The target was a bacterial MarR family protein: MPTEIRIKRIYEEPDSDDGHRVLVDRLWPRGMSKAVAQVDLWLKEFAPSTELRKWFHADSTDYEEFVNRYQRELEAHRSEIEQTVAAMTQPTITLVTAVKNPQRSHVPVLKQFLINLILAD

The starting nanobody, numbered sequentially like the target, was: EVQLVESGGGLVKPGGSLRLSCAASGFTSINGGMAWFRQAPGKEREFVSKIETEELIYYADSVKGRFTISRDNAKNSLYLQMNSLRAEDTAVYYCARADDDNTSARIIWGQGTLVTVSS

The two are predicted to dock like this:
Amino acid sequence: MPTEIRIKRIYEEPDSDDGHRVLVDRLWPRGMSKAVAQVDLWLKEFAPSTELRKWFHADSTDYEEFVNRYQRELEAHRSEIEQTVAAMTQPTITLVTAVKNPQRSHVPVLKQFLINLILAD
Amino acid sequence: EVQLVESGGGLVKPGGSLRLSCAASGFTSINGGMAWFRQAPGKEREFVSKIETEELIYYADSVKGRFTISRDNAKNSLYLQMNSLRAEDTAVYYCARADDDNTSARIIWGQGTLVTVSS
Repeated sequence: MPTEIRIKRIYEEPDSDDGHRVLVDRLWPRGMSKAVAQVDLWLKEFAPSTELRKWFHADSTDYEEFVNRYQRELEAHRSEIEQTVAAMTQPTITLVTAVKNPQRSHVPVLKQFLINLILAD
Repeated sequence: EVQLVESGGGLVKPGGSLRLSCAASGFTSINGGMAWFRQAPGKEREFVSKIETEELIYYADSVKGRFTISRDNAKNSLYLQMNSLRAEDTAVYYCARADDDNTSARIIWGQGTLVTVSS
């Protein structure tokens, strides 16, 4: 199991200490080649559903409710996420995203979900 | 410096009891789940118990009804009361907690304390 989880924008320079670099956006980032991105795993199915994204973009003032809904989506995929993380052999996972402000996105929610998986049965 | 230090392990007969302690220091966040894991010789580390709040407590099926997790926030300490111990409870017990800031989280593990259940 991993012991460190990082969040980076995919446009930041890859670091050799990033471990498994996991893209957590539904679409591949514009202007980013595979060679430059050094993404090890693309978890597009675990990004927010299209429905949830449309709801949040309509008037994106209720981040707390977005968090609650996305947590429920992640819980529905718990077994798949557990299997994916269990296959990772490096101590660090770096969640990469093209989102401009990762701290008000889906990425901190996914990070917390992964922390809880590591600290749970 | 961020640390978790376990204590209270030892040798005990089947049916006996032990109380493990885990002292935390240097963490930047006071909110977060704390957990116990164990690893028997030649086996993978497995979950034992987690406390997220006083009302959100989880146990592995193998220890339910025998083990009780608790914490003392004033002492920054986590405890595991282990009753009705069995030979299969023999393991190194580890305390774990996340040290989380906005851009990363590290899972901090203690060094472990050995519990041996033997006649």

Every structure and outcome here reflects how a predictive model saw the interface, and none was measured at the bench.

The first mutant changed Y to T at position 59, in the binder's CDR2, where the tyrosine had no consistent contact with the target. According to the model, binding was essentially unaffected. The threonine made no steady contact either, and the starting sequence remained the working design.

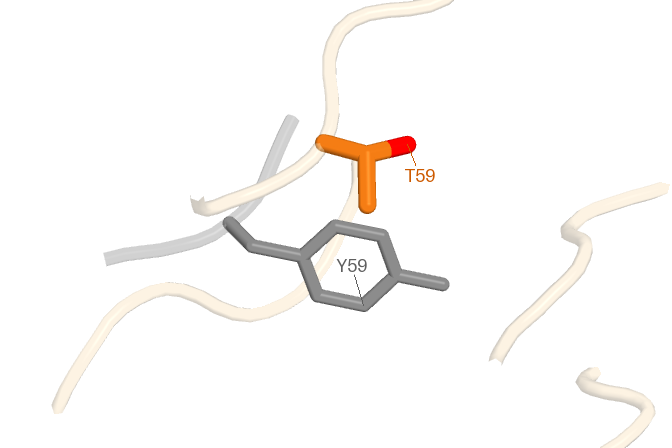
Y to T at position 59, with the old side chain gray and the new orange; target residues, blue in other close-ups, are too distant to appear. Dashes in these pictures mark polar contacts in a single prediction; the text follows the consensus of the predictions, so the two can differ.

Next came A to V at position 105, in CDR3, where the alanine paired backbone to backbone with target I5 and rested against target I115. Predicted affinity went down, and the alanine stayed. The model could not place this mutant confidently, perhaps because a branched side chain fitted poorly between the target's strand and helix.

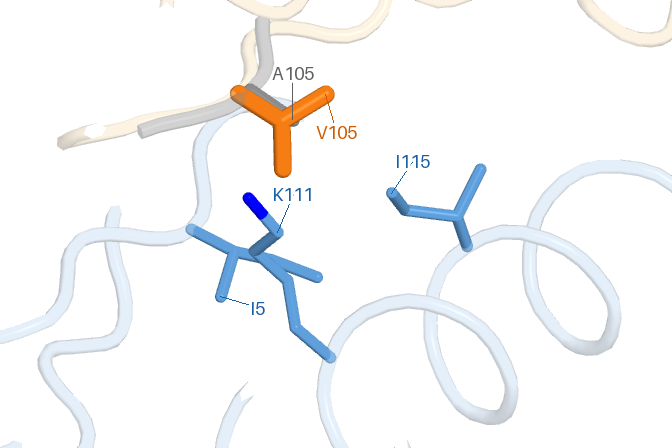
A to V at position 105, beside target I5, K111 and I115.

The same valine was then combined with N to G at position 102, a CDR3 residue with a backbone hydrogen bond to target Q103. Introducing both lowered the predicted affinity, and neither was kept. No reliable pose emerged, but valine alone had done as much, so this said little about the glycine.

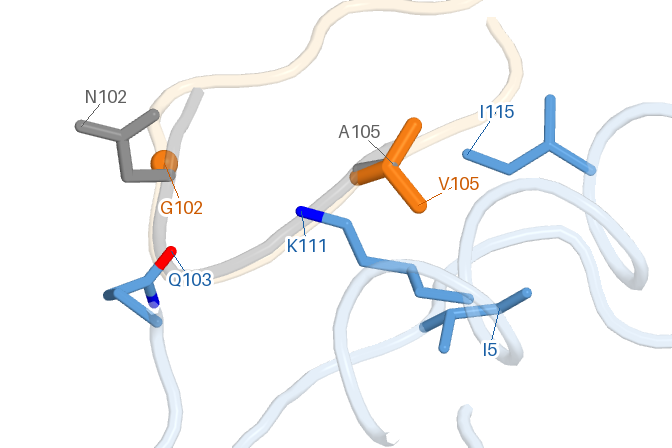
A to V at position 105 and N to G at 102, with target I5, Q103, K111 and I115.

In CDR2, E to S at position 52 shortened a side chain that only grazed target N116. Relative to the working design, modelled binding was reduced, and the glutamate was retained. The complex became uncertain, which so slight a contact did not readily explain.

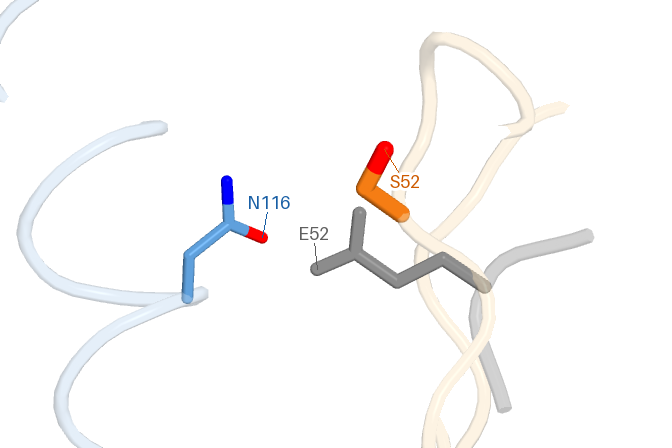
E to S at position 52, near target N116.

I to G at position 107 removed a CDR3 side chain that lay against target T3, I118 and L119 while its backbone paired with T3. The model predicted weaker binding, and the substitution was dropped. There was no convincing pose, probably because glycine gave up hydrophobic packing and loosened the paired strand.

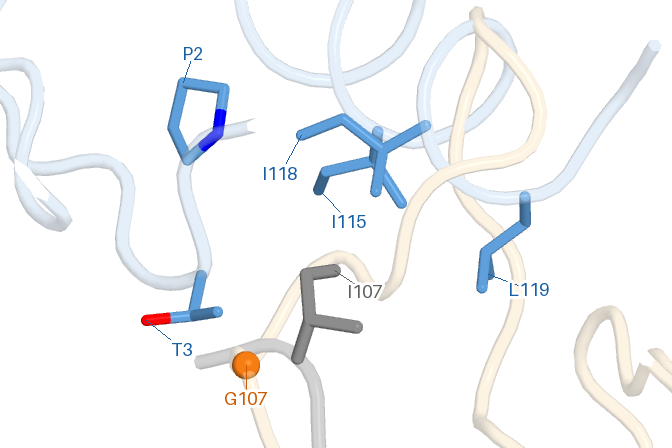
I to G at position 107, overlaid on the earlier pose with target T3, I118 and L119.

Another mutant paired I to F at position 107 with S to T at position 104, where the serine touched target R6. Predicted affinity rose sharply, and this became the working design. F107 kept the isoleucine's contacts and also reached target I5 and I115, while T104 leaned on target E4. Elsewhere, binder E52 gained a salt bridge to target R78, binder T103 a backbone hydrogen bond to target K111, and binder W109 a contact with target M1. The ring plausibly filled the hydrophobic space between strand and helix better, though neither substitution was tested alone.

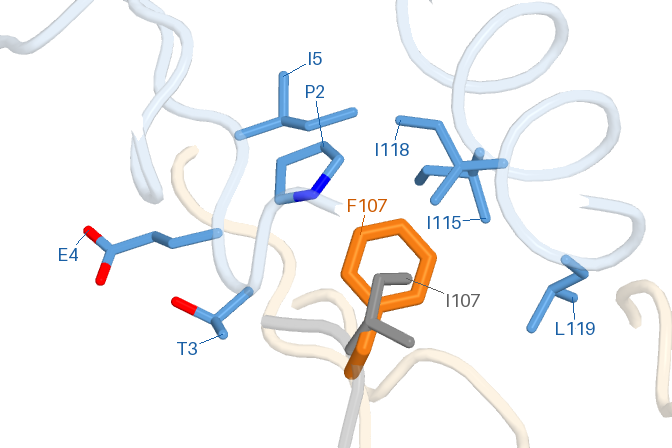
I to F at position 107, among target T3, I5, I115, I118 and L119.

D to E at position 100 lengthened the CDR3 side chain that formed a salt bridge with target K111. Introducing it greatly lowered the computed affinity, so the aspartate stayed. The model found no dependable pose. Since the charge was unchanged, the site probably required aspartate's shorter reach or its influence on loop shape.

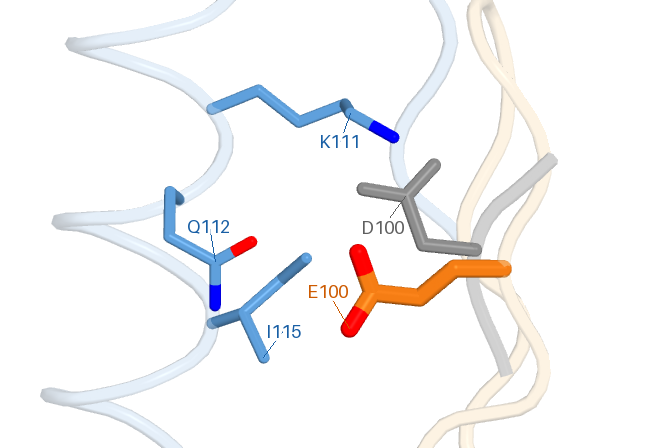
D to E at position 100, with target K111, Q112 and I115.

In CDR1, G to H at position 33 added a side chain where the binder had just brushed target N116 and L119. The predicted effect was reduced binding, and the histidine was set aside. It hydrogen-bonded to N116 and lay against L119, and binder D100 now touched target I115. However, binder E52 lost its contacts with target N116 and R78, although binder K50 also escaped the like charge of R78. The bulky ring may have cost its neighbours more than it contributed.

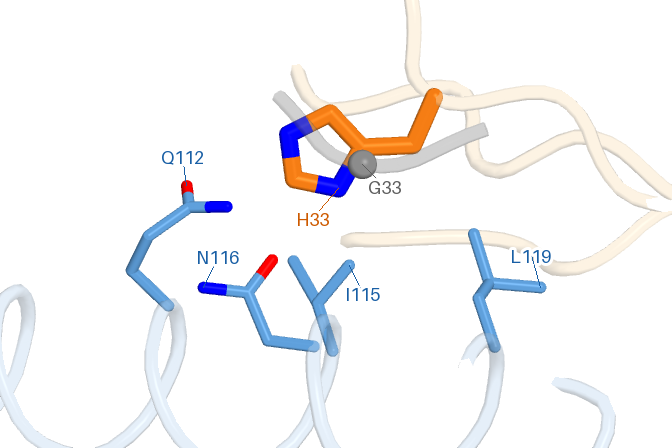
G to H at position 33, facing target Q112, N116 and L119.

A to E at position 105, the residue against target I115, came with R to S at position 106, whose arginine formed a salt bridge with target E4. According to the model, binding fell steeply, and both were discarded. No pose could be trusted. Burying a carboxylate and removing an ion pair could each have contributed.

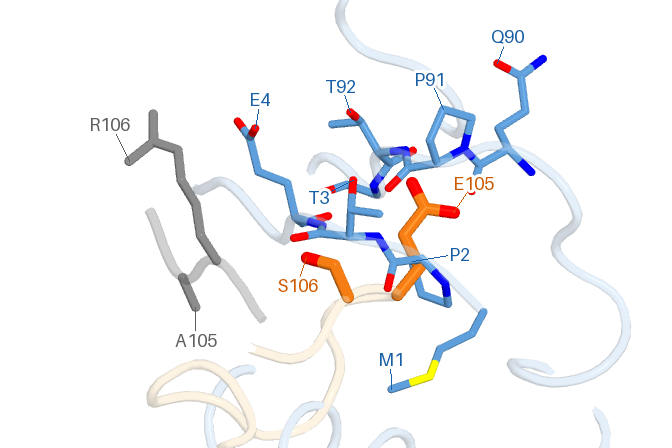
A to E at position 105 and R to S at 106, overlaid on the earlier pose near target T3, E4 and P91.

G to T at position 33 put a small, branched side chain on the glycine bordering target N116 and L119. Predicted affinity went up markedly, and the threonine joined the working design. It hydrogen-bonded to N116 and packed against L119, and binder F37 gained target A120. The binder's K50, E52 and T103 lost their respective links to target L119, R78 and K111. Histidine had made the same direct contacts, so threonine's advantage probably lay in its compactness.

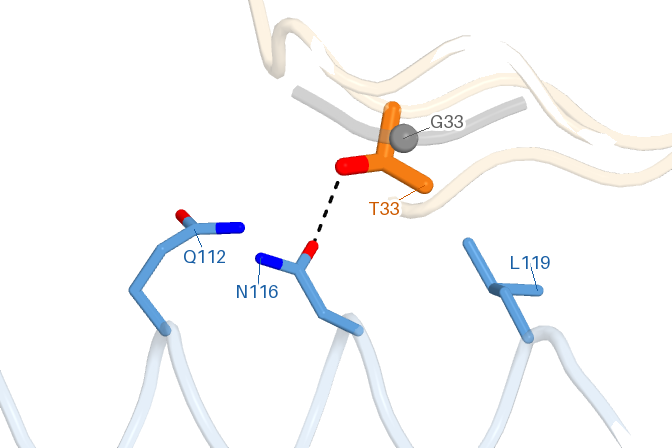
G to T at position 33, facing target Q112, N116 and L119.

E to L at position 52 replaced a glutamate that by now rested against target N116. Introducing leucine cut the predicted affinity severely, and it was not kept. It scarcely reached N116. Together with the serine result, this suggested a need for both length and a polar tip.

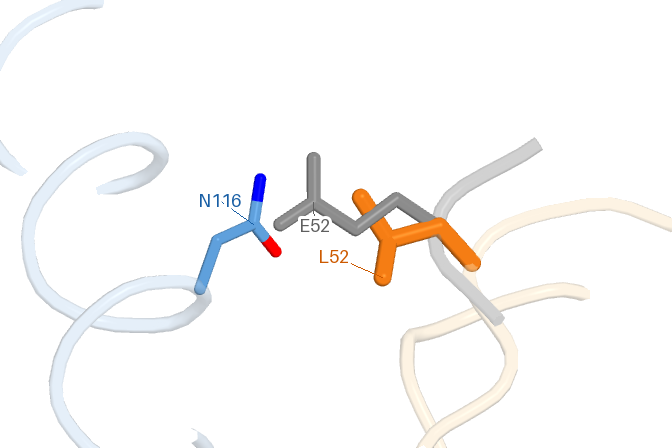
E to L at position 52, near target N116.

A to V at position 105 was then tried in the current background, where the alanine still met target I5 and I115. Modelled binding was much poorer than in the working design, which kept its alanine. This time a pose held, with valine preserving both contacts and adding target K111. But binder N102 lost a backbone hydrogen bond to K111 and binder W109 left target M1, as though the extra bulk had shifted the loop.

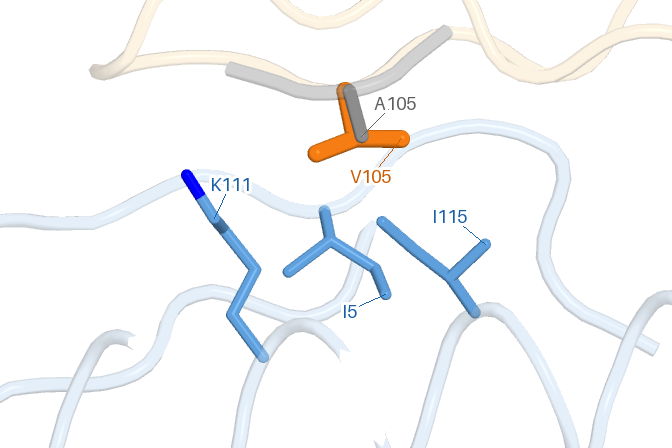
A to V at position 105, with target I5, K111 and I115.

R to N at position 106 and F to R at position 107 altered both the partner of target E4 and the ring lying between target I5 and I118. The model predicted a large loss of binding, and the pair was rejected. The binder's placement became uncertain, plausibly because a salt bridge was removed while a charge was brought to a hydrophobic patch.

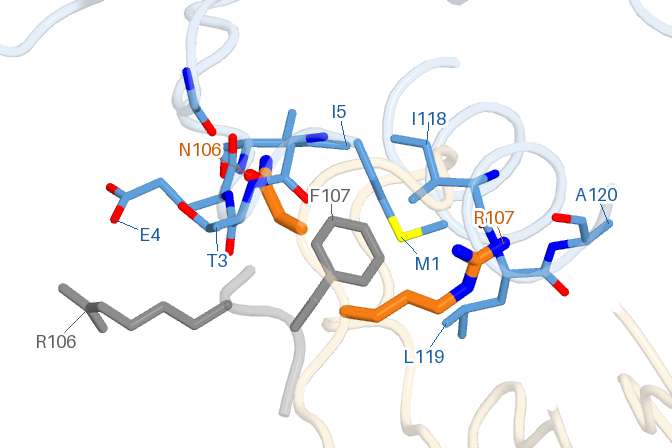
R to N at position 106 and F to R at 107, overlaid on the earlier pose with target E4, I5, I118 and L119.

F to D at position 107 replaced the same ring, alongside R to Y at position 97, a CDR3 residue in glancing contact with target L119. Expected affinity dropped sharply, and neither was carried forward. The model settled on no clear complex. Aspartate among aliphatic side chains seemed the likelier cause, but the tyrosine's share could not be separated.

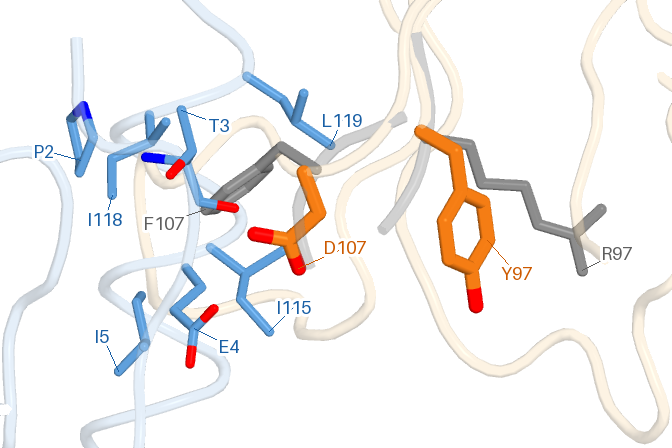
F to D at position 107 and R to Y at 97, overlaid on the earlier pose with target I5, I115, I118 and L119.

M to S at position 34, a CDR1 site without steady target contact, was combined with N to G at position 102, which had backbone hydrogen bonds to target Q103 and K111. Introducing them raised the predicted affinity, and both entered the working design. G102 kept those bonds, and S34 stayed clear of the target. Binder T33 gained a hydrogen bond to target Q112, and binder T103 recovered its bond to K111. Either substitution might have helped the loops settle.

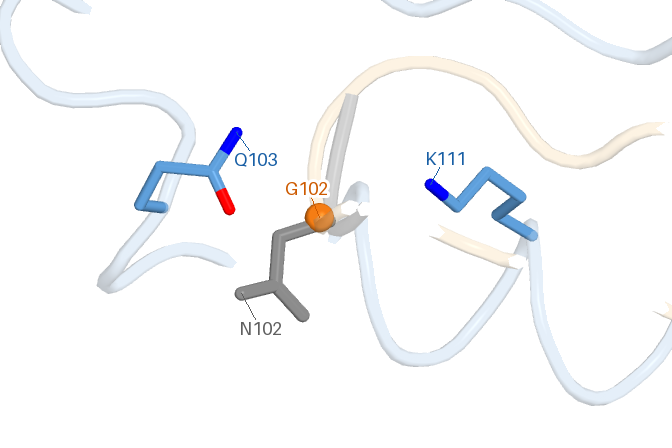
N to G at position 102, beside target Q103 and K111.

D to H at position 100 and A to K at position 105 changed the residues facing target K111 and I115, respectively. Compared with the working design, predicted binding was far weaker, and both were dropped. No credible pose remained. The loss of the acidic partner for K111 and a long cation in a tight site were both plausible causes.

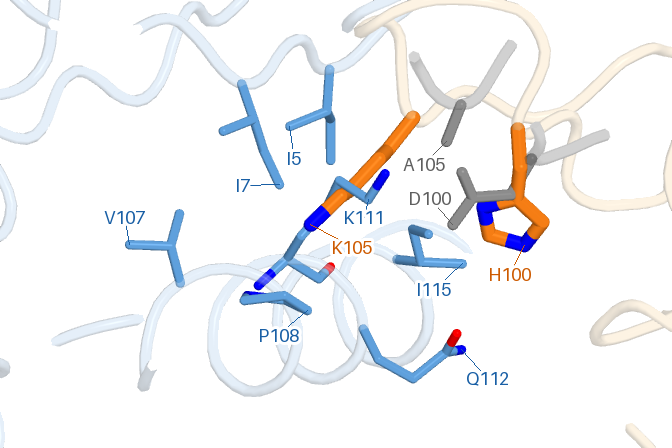
D to H at position 100 and A to K at 105, overlaid on the earlier pose with target I5, K111 and I115.

T to D at position 33, where threonine engaged target Q112, N116 and L119, accompanied D to E at position 100, the partner of target K111. According to the model, binding decreased greatly, leaving the working design unchanged. The pose was unresolved, as with the glutamate alone, so the effect of D33 remained unknown.

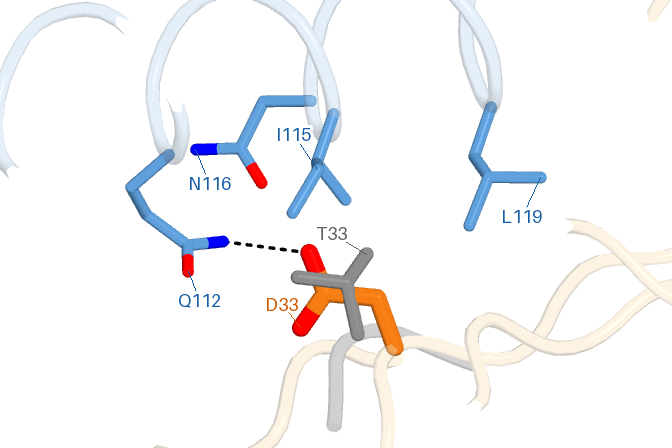
T to D at position 33, near target Q112, N116 and L119.

The best design overall carried T33, S34, G102, T104 and F107, and had a confidently modelled interface with far better predicted binding than the start: EVQLVESGGGLVKPGGSLRLSCAASGFTSINGTSAWFRQAPGKEREFVSKIETEELIYYADSVKGRFTISRDNAKNSLYLQMNSLRAEDTAVYYCARADDDGTTARFIWGQGTLVTVSS

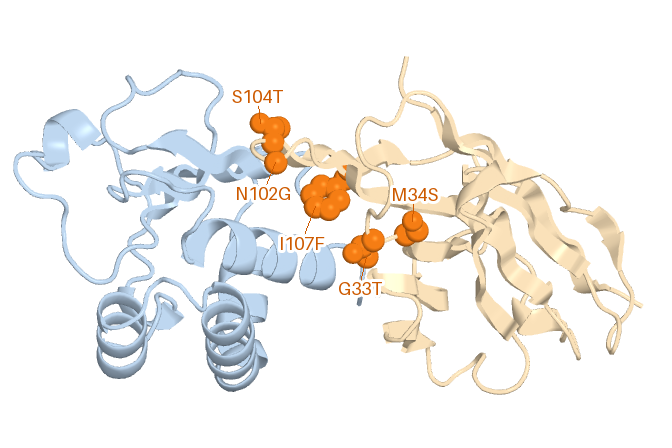
The final complex, with the target pale blue, the binder pale orange and side chains that differ from the start as orange spheres.

For this target, the predictions favored a CDR3 whose backbone at positions 103, 105 and 107 paired with target I7, I5 and T3. Along that strand, they preferred a small alanine at 105 and a large hydrophobe at 107, best as phenylalanine accompanied by T104. Salt bridges flanked this core, from binder D100 to target K111 and from binder R106 to target E4. Against the target's helix, they favored a compact hydrogen-bonding threonine at 33 and glutamate at 52, both engaging target N116, while framework F37 and F47 covered the target's tail from L119 to D121. Binder S34 and G102 were favored as a pair. The changes to avoid, on these predictions, were bulk or charge at 105, glycine or charge at 107, histidine at 33, serine or leucine at 52, and even the conservative step to glutamate at 100.